Engineer: The target is the bacterial hydrogenase maturation nickel metallochaperone HypA: MHEGCSGSFETGRQIVDKVRMMGFSSQFMPVPLQVKCGQCGKEFEMETFEASCTQCGSVHGVTPCHAFDPESVMNAGVGY

The starting design is a minibinder of 75 residues: PNSSAEAKREALGKLLILLRVLKGYLRKIGVPMGPYLDRVAREAQGMSAAEIEQAWRDVVPLVRRKVREKAAAQQ

The two are predicted to dock like this:
Amino acid sequence: MHEGCSGSFETGRQIVDKVRMMGFSSQFMPVPLQVKCGQCGKEFEMETFEASCTQCGSVHGVTPCHAFDPESVMNAGVGY
Amino acid sequence: PNSSAEAKREALGKLLILLRVLKGYLRKIGVPMGPYLDRVAREAQGMSAAEIEQAWRDVVPLVRRKVREKAAAQQ
């Protein structure tokens, strides 16, 4: 399904939901991304399409179509 | 049990998505690896789910090397 590649404005929770529904949460990305946590600001490395900040645990996600752009990684919040 | 066939279909579907997105990205940045990625997709048809997961893990370092070689050549 290509619709995960066409969303232009979505919340971090909506992105993480898509990643989970597609089955990519534990899938390794082709290139790990260095991201700044949207919750606490800690820089951490994201190796899978869903990953948590190493400091505060806030959940982040990115869809495969945007997985080469750290700016596309979205924060869903702690505990999500 | 036959849940391995479902696991294979799921792993294969995810692999094909990843290969398609990666092929487009690599072409955009001037690192065309289409024939290689197409071969990986074809060979994966006969693989188990575990082999498909490993195939993806093997693609990553090769892609990284080619991207690095391209960057050095443009220096």
């Amino acid at each position: 399904m290509h619709e995960g590649c066409s969303g232009s404005f979505e919340t971090g929770r909506q992105i993480v939901d898509k990643v989970r529904m597609m089955g990519f949460s534990s899938q390794f990305m082709p290139v790990p991304l260095q991201v700044k946590c949207g919750q606490c600001g800690k820089e951490f490395e994201m190796e899978t399409f869903e990953a948590s900040c190493t400091q505060c645990g806030s959940v982040h996600g990115v869809t495969p179509c945007h997985a080469f752009d750290p700016e596309s990684v979205m924060n869903a919040g702690v505990g999500y | 049990p036959n849940s391995s066939a479902e696991a294979k279909r799921e792993a294969l579907g995810k692999l094909l998505i990843l290969l398609r997105v990666l092929k487009g990205y690599l072409r955009k940045i001037g690192v065309p690896m289409g024939p290689y990625l197409d071969r990986v997709a074809r060979e994966a048809q006969g693989m188990s789910a575990a082999e498909i997961e490993q195939a993806w893990r093997d693609v990553v370092p090769l892609v990284r090397r080619k991207v690095r070689e391209k960057a050095a050549a443009q220096q």

How does it sit on HypA?

Analyst: Every structure and binding outcome here is a computed prediction, not a laboratory measurement. The binder lays helices 1 and 3 against a largely hydrophobic patch of target loops. On helix 1, K14, I17 and L18 gather around target F24, while V21, L22 and Y25 meet target F68. On helix 3, W56 and V60 rest against target P30, and R57 against target F28.

Engineer: The first trial changes the binder with K14E/R57H. What do those residues do, and what happens?

Analyst: K14 lies against target G23 and F24 and hydrogen bonds to the G23 backbone, while R57 contacts target F28. Predicted binding is far weaker, and no reliable bound arrangement emerges. Glutamate cannot donate lysine's hydrogen bond, which may matter, but either change could be responsible.

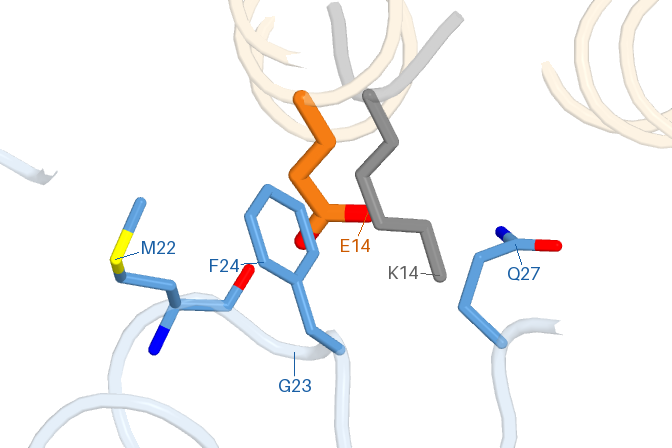
K14E beside target M22, G23, F24 and Q27, with the old side chain gray, the new one orange and target residues blue. The close-ups each come from a single predicted structure, whose polar contacts are dashed; a bond that most other predictions lack is treated as absent in the text.

Engineer: What about R9L/A50K?

Analyst: Neither R9 on helix 1 nor A50 on helix 3 keeps in contact with HypA. The pair is predicted to be tolerated, and the start remains the current lead. The replacements also stay clear of the target, which probably explains the lack of effect.

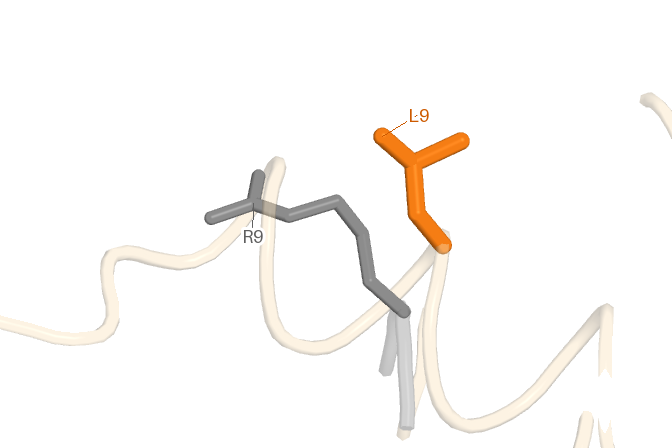
R9L, with no target residue near enough to draw.

Engineer: And Y25H/V60E?

Analyst: Y25 leans on target F68, and V60 on target P30. Predicted affinity is much lower, with the binder's placement uncertain. Both changes put more polar groups against nonpolar rings, a plausible cost, though their shares cannot be separated.

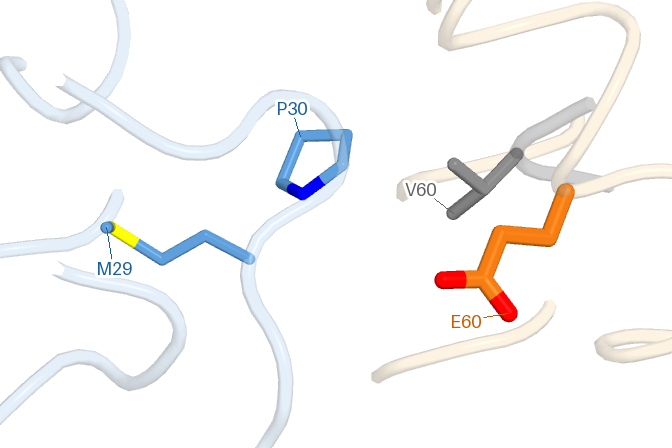
V60E laid onto the earlier pose, near target M29 and P30.

Engineer: How does R20N/W56I fare?

Analyst: R20 has no lasting target contact, whereas W56 covers target P30 and hydrogen bonds to the backbone of target F28. The pair is expected to reduce affinity, and it gives no dependable pose. Isoleucine has neither tryptophan's broad ring nor its NH donor, so W56I is the likelier cause, although it is not isolated.

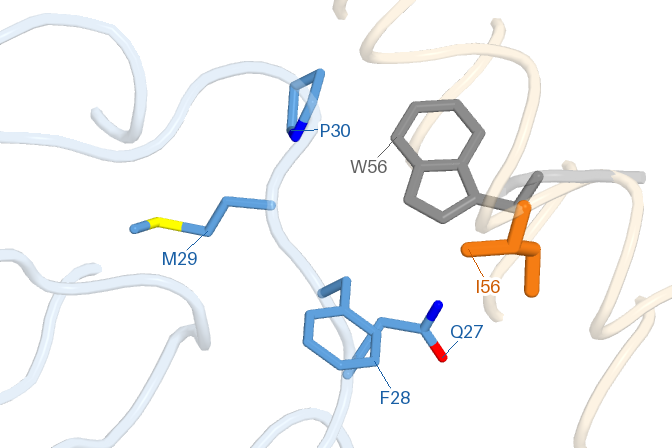
W56I laid onto the earlier pose, near target Q27, F28, M29 and P30.

Engineer: What does L18A do alone?

Analyst: L18, on helix 1, nestles among target F24, Q27 and F49. Alanine is predicted to weaken binding greatly. The complex is too uncertain to read contacts from, but a methyl group probably leaves a gap where leucine reaches both aromatic rings.

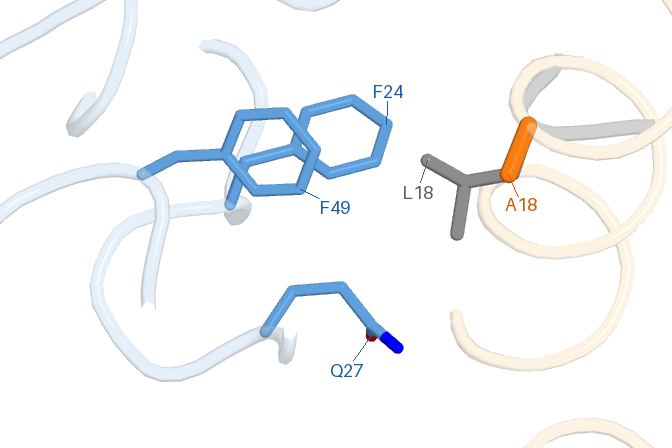
L18A laid onto the earlier pose, among target F24, Q27 and F49.

Engineer: And L18Y/R64I?

Analyst: L18 fills that same niche, and R64 on helix 3 only grazes target P32. This is predicted to be severely damaging, leaving no settled pose. Tyrosine may be too bulky or polar there. Together with the alanine result, that suggests a close fit for leucine, though losing R64 could also contribute.

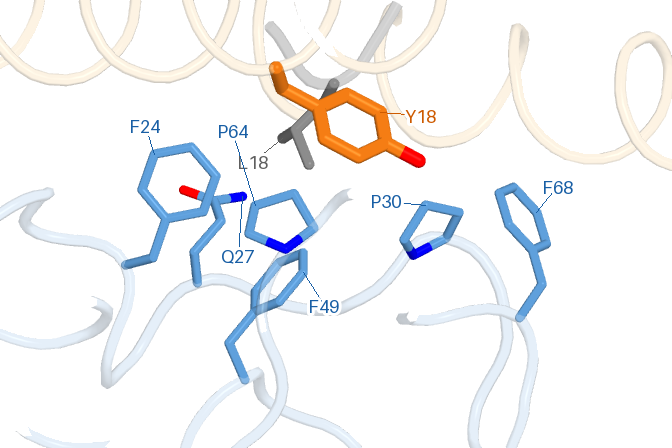
L18Y among target F24, Q27, P30, F49, P64 and F68.

Engineer: Next is K14I/Y25Q. What follows?

Analyst: K14 contacts target G23 and F24, and farther along helix 1, Y25 meets target F68. Predicted affinity is lower, and the binder cannot be placed reliably. The loss of lysine's backbone hydrogen bond, of tyrosine's aromatic contact, or of both could explain it.

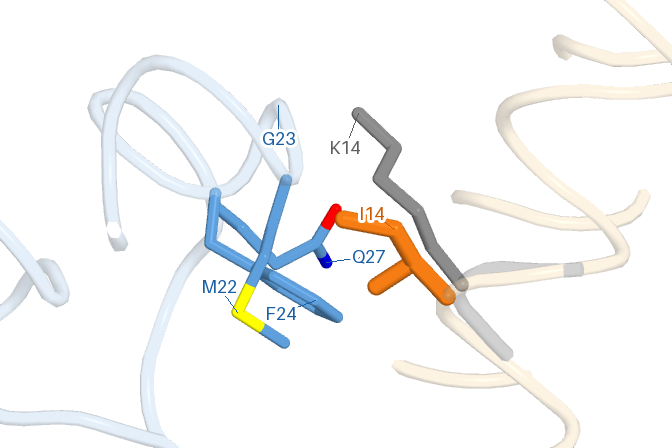
K14I laid onto the earlier pose, near target M22, G23, F24 and Q27.

Engineer: What about E53D?

Analyst: E53, on helix 3, just brushes target Q27. Predicted affinity is about the same, so the change is not kept. The shorter aspartate retains the charge but has no steady contact, suggesting that this light touch adds little in the starting design.

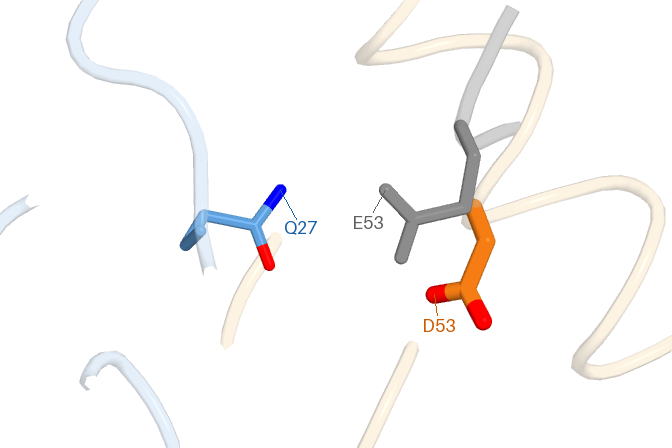
E53D near target Q27.

Engineer: How about L22D?

Analyst: Binder L22 spans target P30 and F68. Aspartate is predicted to weaken binding, and no trustworthy pose results. Burying a carboxylate between nonpolar rings would probably strip away its water without supplying a partner.

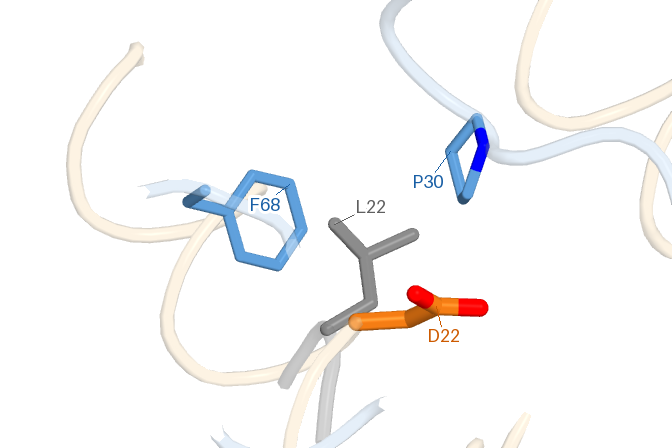
L22D beside target P30 and F68.

Engineer: What happens with R20H/W56H?

Analyst: R20 is off the interface, while W56 engages target P30 and the F28 backbone. Predicted binding is much weaker, with no clear placement. Histidine can donate a hydrogen bond, but its smaller, more polar ring may not match tryptophan's reach or coverage. A contribution from R20H cannot be excluded.

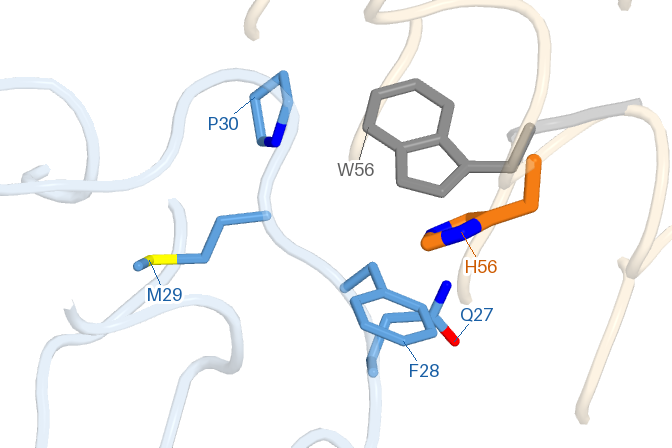
W56H laid onto the earlier pose, near target Q27, F28, M29 and P30.

Engineer: And S4P/K14R?

Analyst: S4, near the start of helix 1, has no steady target contact. K14 touches target G23 and F24, with a hydrogen bond to the G23 backbone. Predicted affinity is far higher, and this becomes the current lead. Binder P4 stays off the target, R14 keeps both contacts without that hydrogen bond, and E53 gains a hydrogen bond to target Q27. Arginine's flat end may suit this surface, or proline may steady the helix's first turn, but neither can take sole credit.

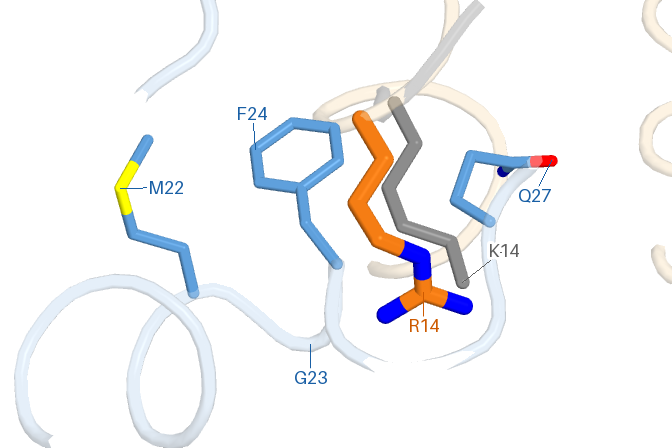
K14R beside target M22, G23, F24 and Q27.

Engineer: With S4P/K14R carried forward, what does L12K do?

Analyst: L12 is on helix 1 but makes no regular contact with HypA. Predicted binding is essentially unchanged, and the current lead stays. Lysine finds no target partner either, and presumably its charge remains in water.

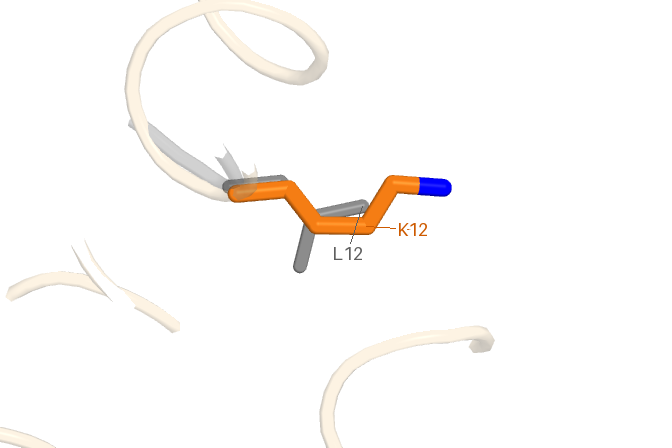
L12K, with no target residue near enough to draw.

Engineer: What about L22F/V67I?

Analyst: L22 sits against target P30 and F68, and V67 on helix 3 skims target V31. The pair is expected to reduce affinity. Both replacements keep those partners, but their neighbors shift. Binder L18 and W56 lose contacts with target Q27 that they have in the current lead, V21 trades target P64 for F68, and V63 gains target P30. The extra bulk may nudge the helices into a poorer fit.

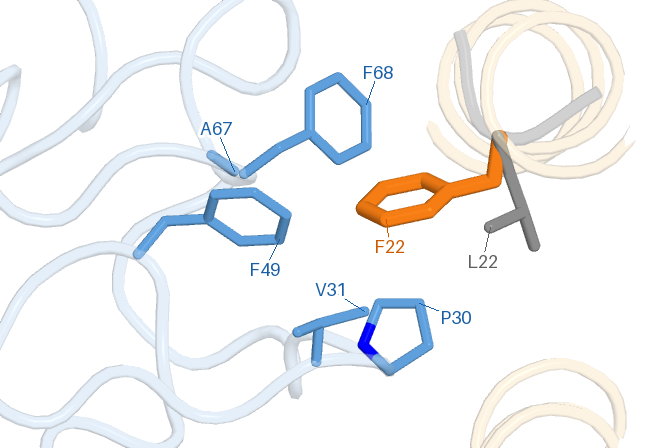
L22F among target P30, V31, F49, A67 and F68.

Engineer: How does R14V/L22E fare?

Analyst: R14 lies along target G23 and F24, and L22 bridges target P30 and F68. Predicted affinity is far lower, and the bound arrangement is uncertain. Valine may lack the reach of arginine, while glutamate may repeat aspartate's trouble with a nonpolar site.

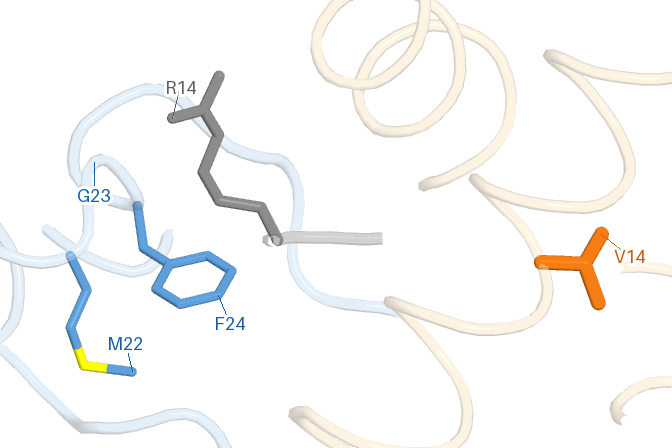
R14V laid onto the earlier pose, near target M22, G23 and F24.

Engineer: What does W56F do by itself?

Analyst: In the current lead, W56 contacts target Q27 and P30 and hydrogen bonds to the F28 backbone. Phenylalanine is predicted to be highly damaging. It meets target F24 and Q27 instead, and the binder shifts. R14 and I17 reach target M22 and Y25 reaches target V31, while R14, L18 and V21 lose target F24, F49 and C65, respectively. An aromatic ring alone seems insufficient, and tryptophan's size and NH probably hold the helices in register.

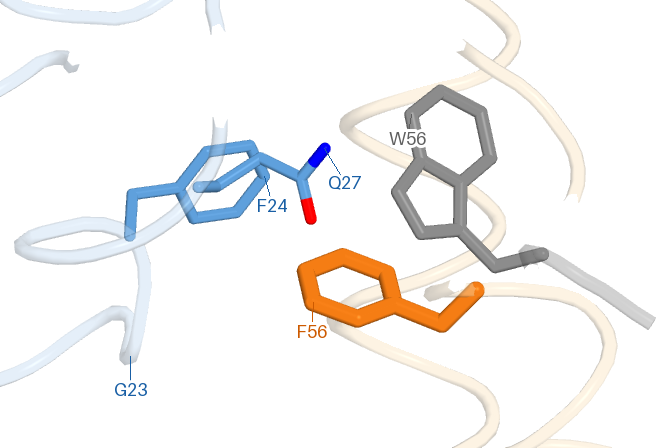
W56F with the old binder laid onto the new pose, near target G23, F24 and Q27.

Engineer: And R57E/R64E?

Analyst: R57 rests on target F28. In the current lead, R64 hydrogen bonds to the backbones of target M29 and P30, contacts P32 and forms a salt bridge with target E47. Predicted binding is much weaker, without a reliable pose. Glutamate at binder position 64 could not donate those bonds and would likely repel target E47, though R57E may add to the loss.

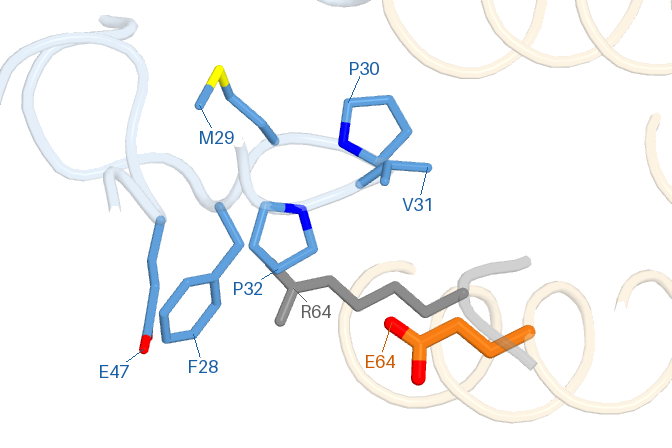
R64E near target F28 through P32 and E47.

Engineer: What happens with K66A/A71R?

Analyst: Both sit on helix 3 without steady target contacts. The pair is expected to enhance affinity and joins the current lead. A66 remains off the target, and R71 only grazes target V31, so the contacts do not explain the gain.

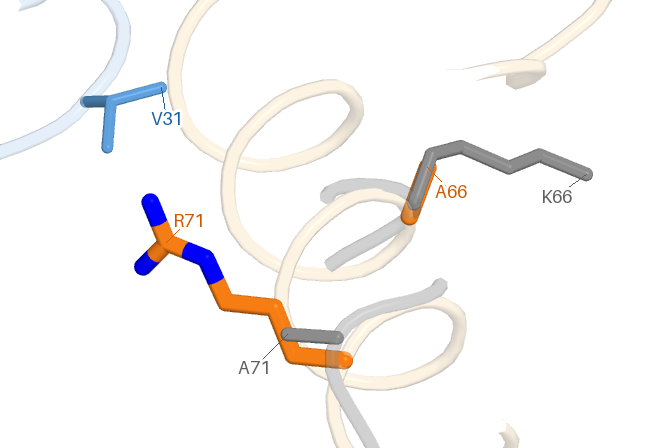
A71R and K66A, with target V31.

Engineer: On that background, what about L22T?

Analyst: L22 still touches target P30 and F68. Threonine is predicted to strengthen binding and is kept. T22 retains only target P30, and binder V67 settles onto target V31. Meanwhile L18 and W56 lose target Q27, and V60 loses target P30. A small, uncharged residue may let helix 3 seat more favorably, avoiding both phenylalanine's bulk and the acids' charge.

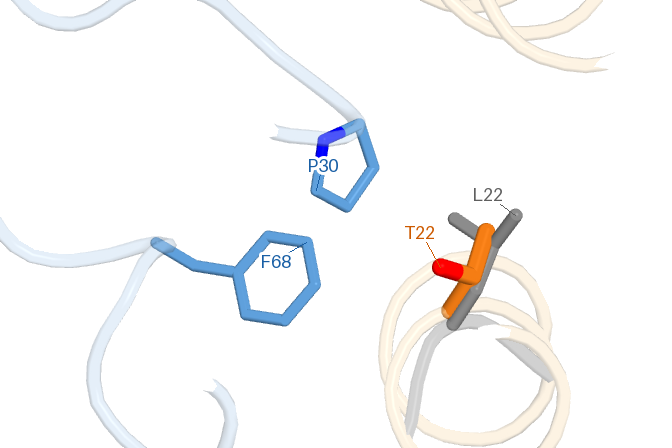
L22T beside target P30 and F68.

Engineer: Which design comes out best overall?

Analyst: The one carrying S4P/K14R/L22T/K66A/A71R. Its predicted binding is far stronger than the start's, and its interface is modelled with confidence. Its sequence is: PNSPAEAKREALGRLLILLRVTKGYLRKIGVPMGPYLDRVAREAQGMSAAEIEQAWRDVVPLVRRAVREKRAAQQ

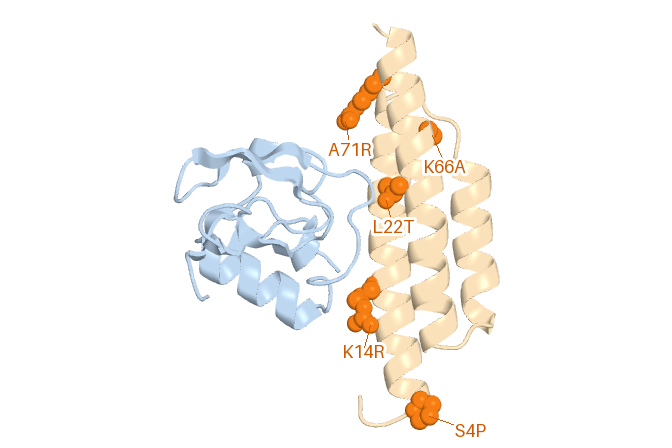
The final complex, with the target pale blue, the binder pale orange and side chains that differ from the start as orange spheres.

Engineer: So what does this target want from a binder?

Analyst: The predictions favor a fitted hydrophobic face supported by hydrogen bonds to the target's loops. On binder helix 1, that means a long, basic R14 over target G23 and F24, aliphatic I17 against target F24 and P64, and leucine at 18 between target F24 and F49. V21 covers target P64, C65 and F68, aromatic Y25 also meets F68, and a compact, neutral T22 suits target P30.

On helix 3, they favor tryptophan at 56, covering target P30 and bonding to the F28 backbone. Valines at 60, 63 and 67 line target F28, P30 and V31. E53 hydrogen bonds to target Q27, and R64 pairs with target E47 and donates hydrogen bonds to the target backbone.

Single changes give the clearest predicted warnings: avoid trimming L18 to alanine, placing aspartate at binder position 22, or swapping W56 for phenylalanine. Paired changes argue less directly against acids at binder positions 14, 57, 60 and 64, aromatic bulk at 18 or 22, and smaller polar residues at 25. Positions 9, 12 and 50, away from the interface, are predicted to tolerate the substitutions tried.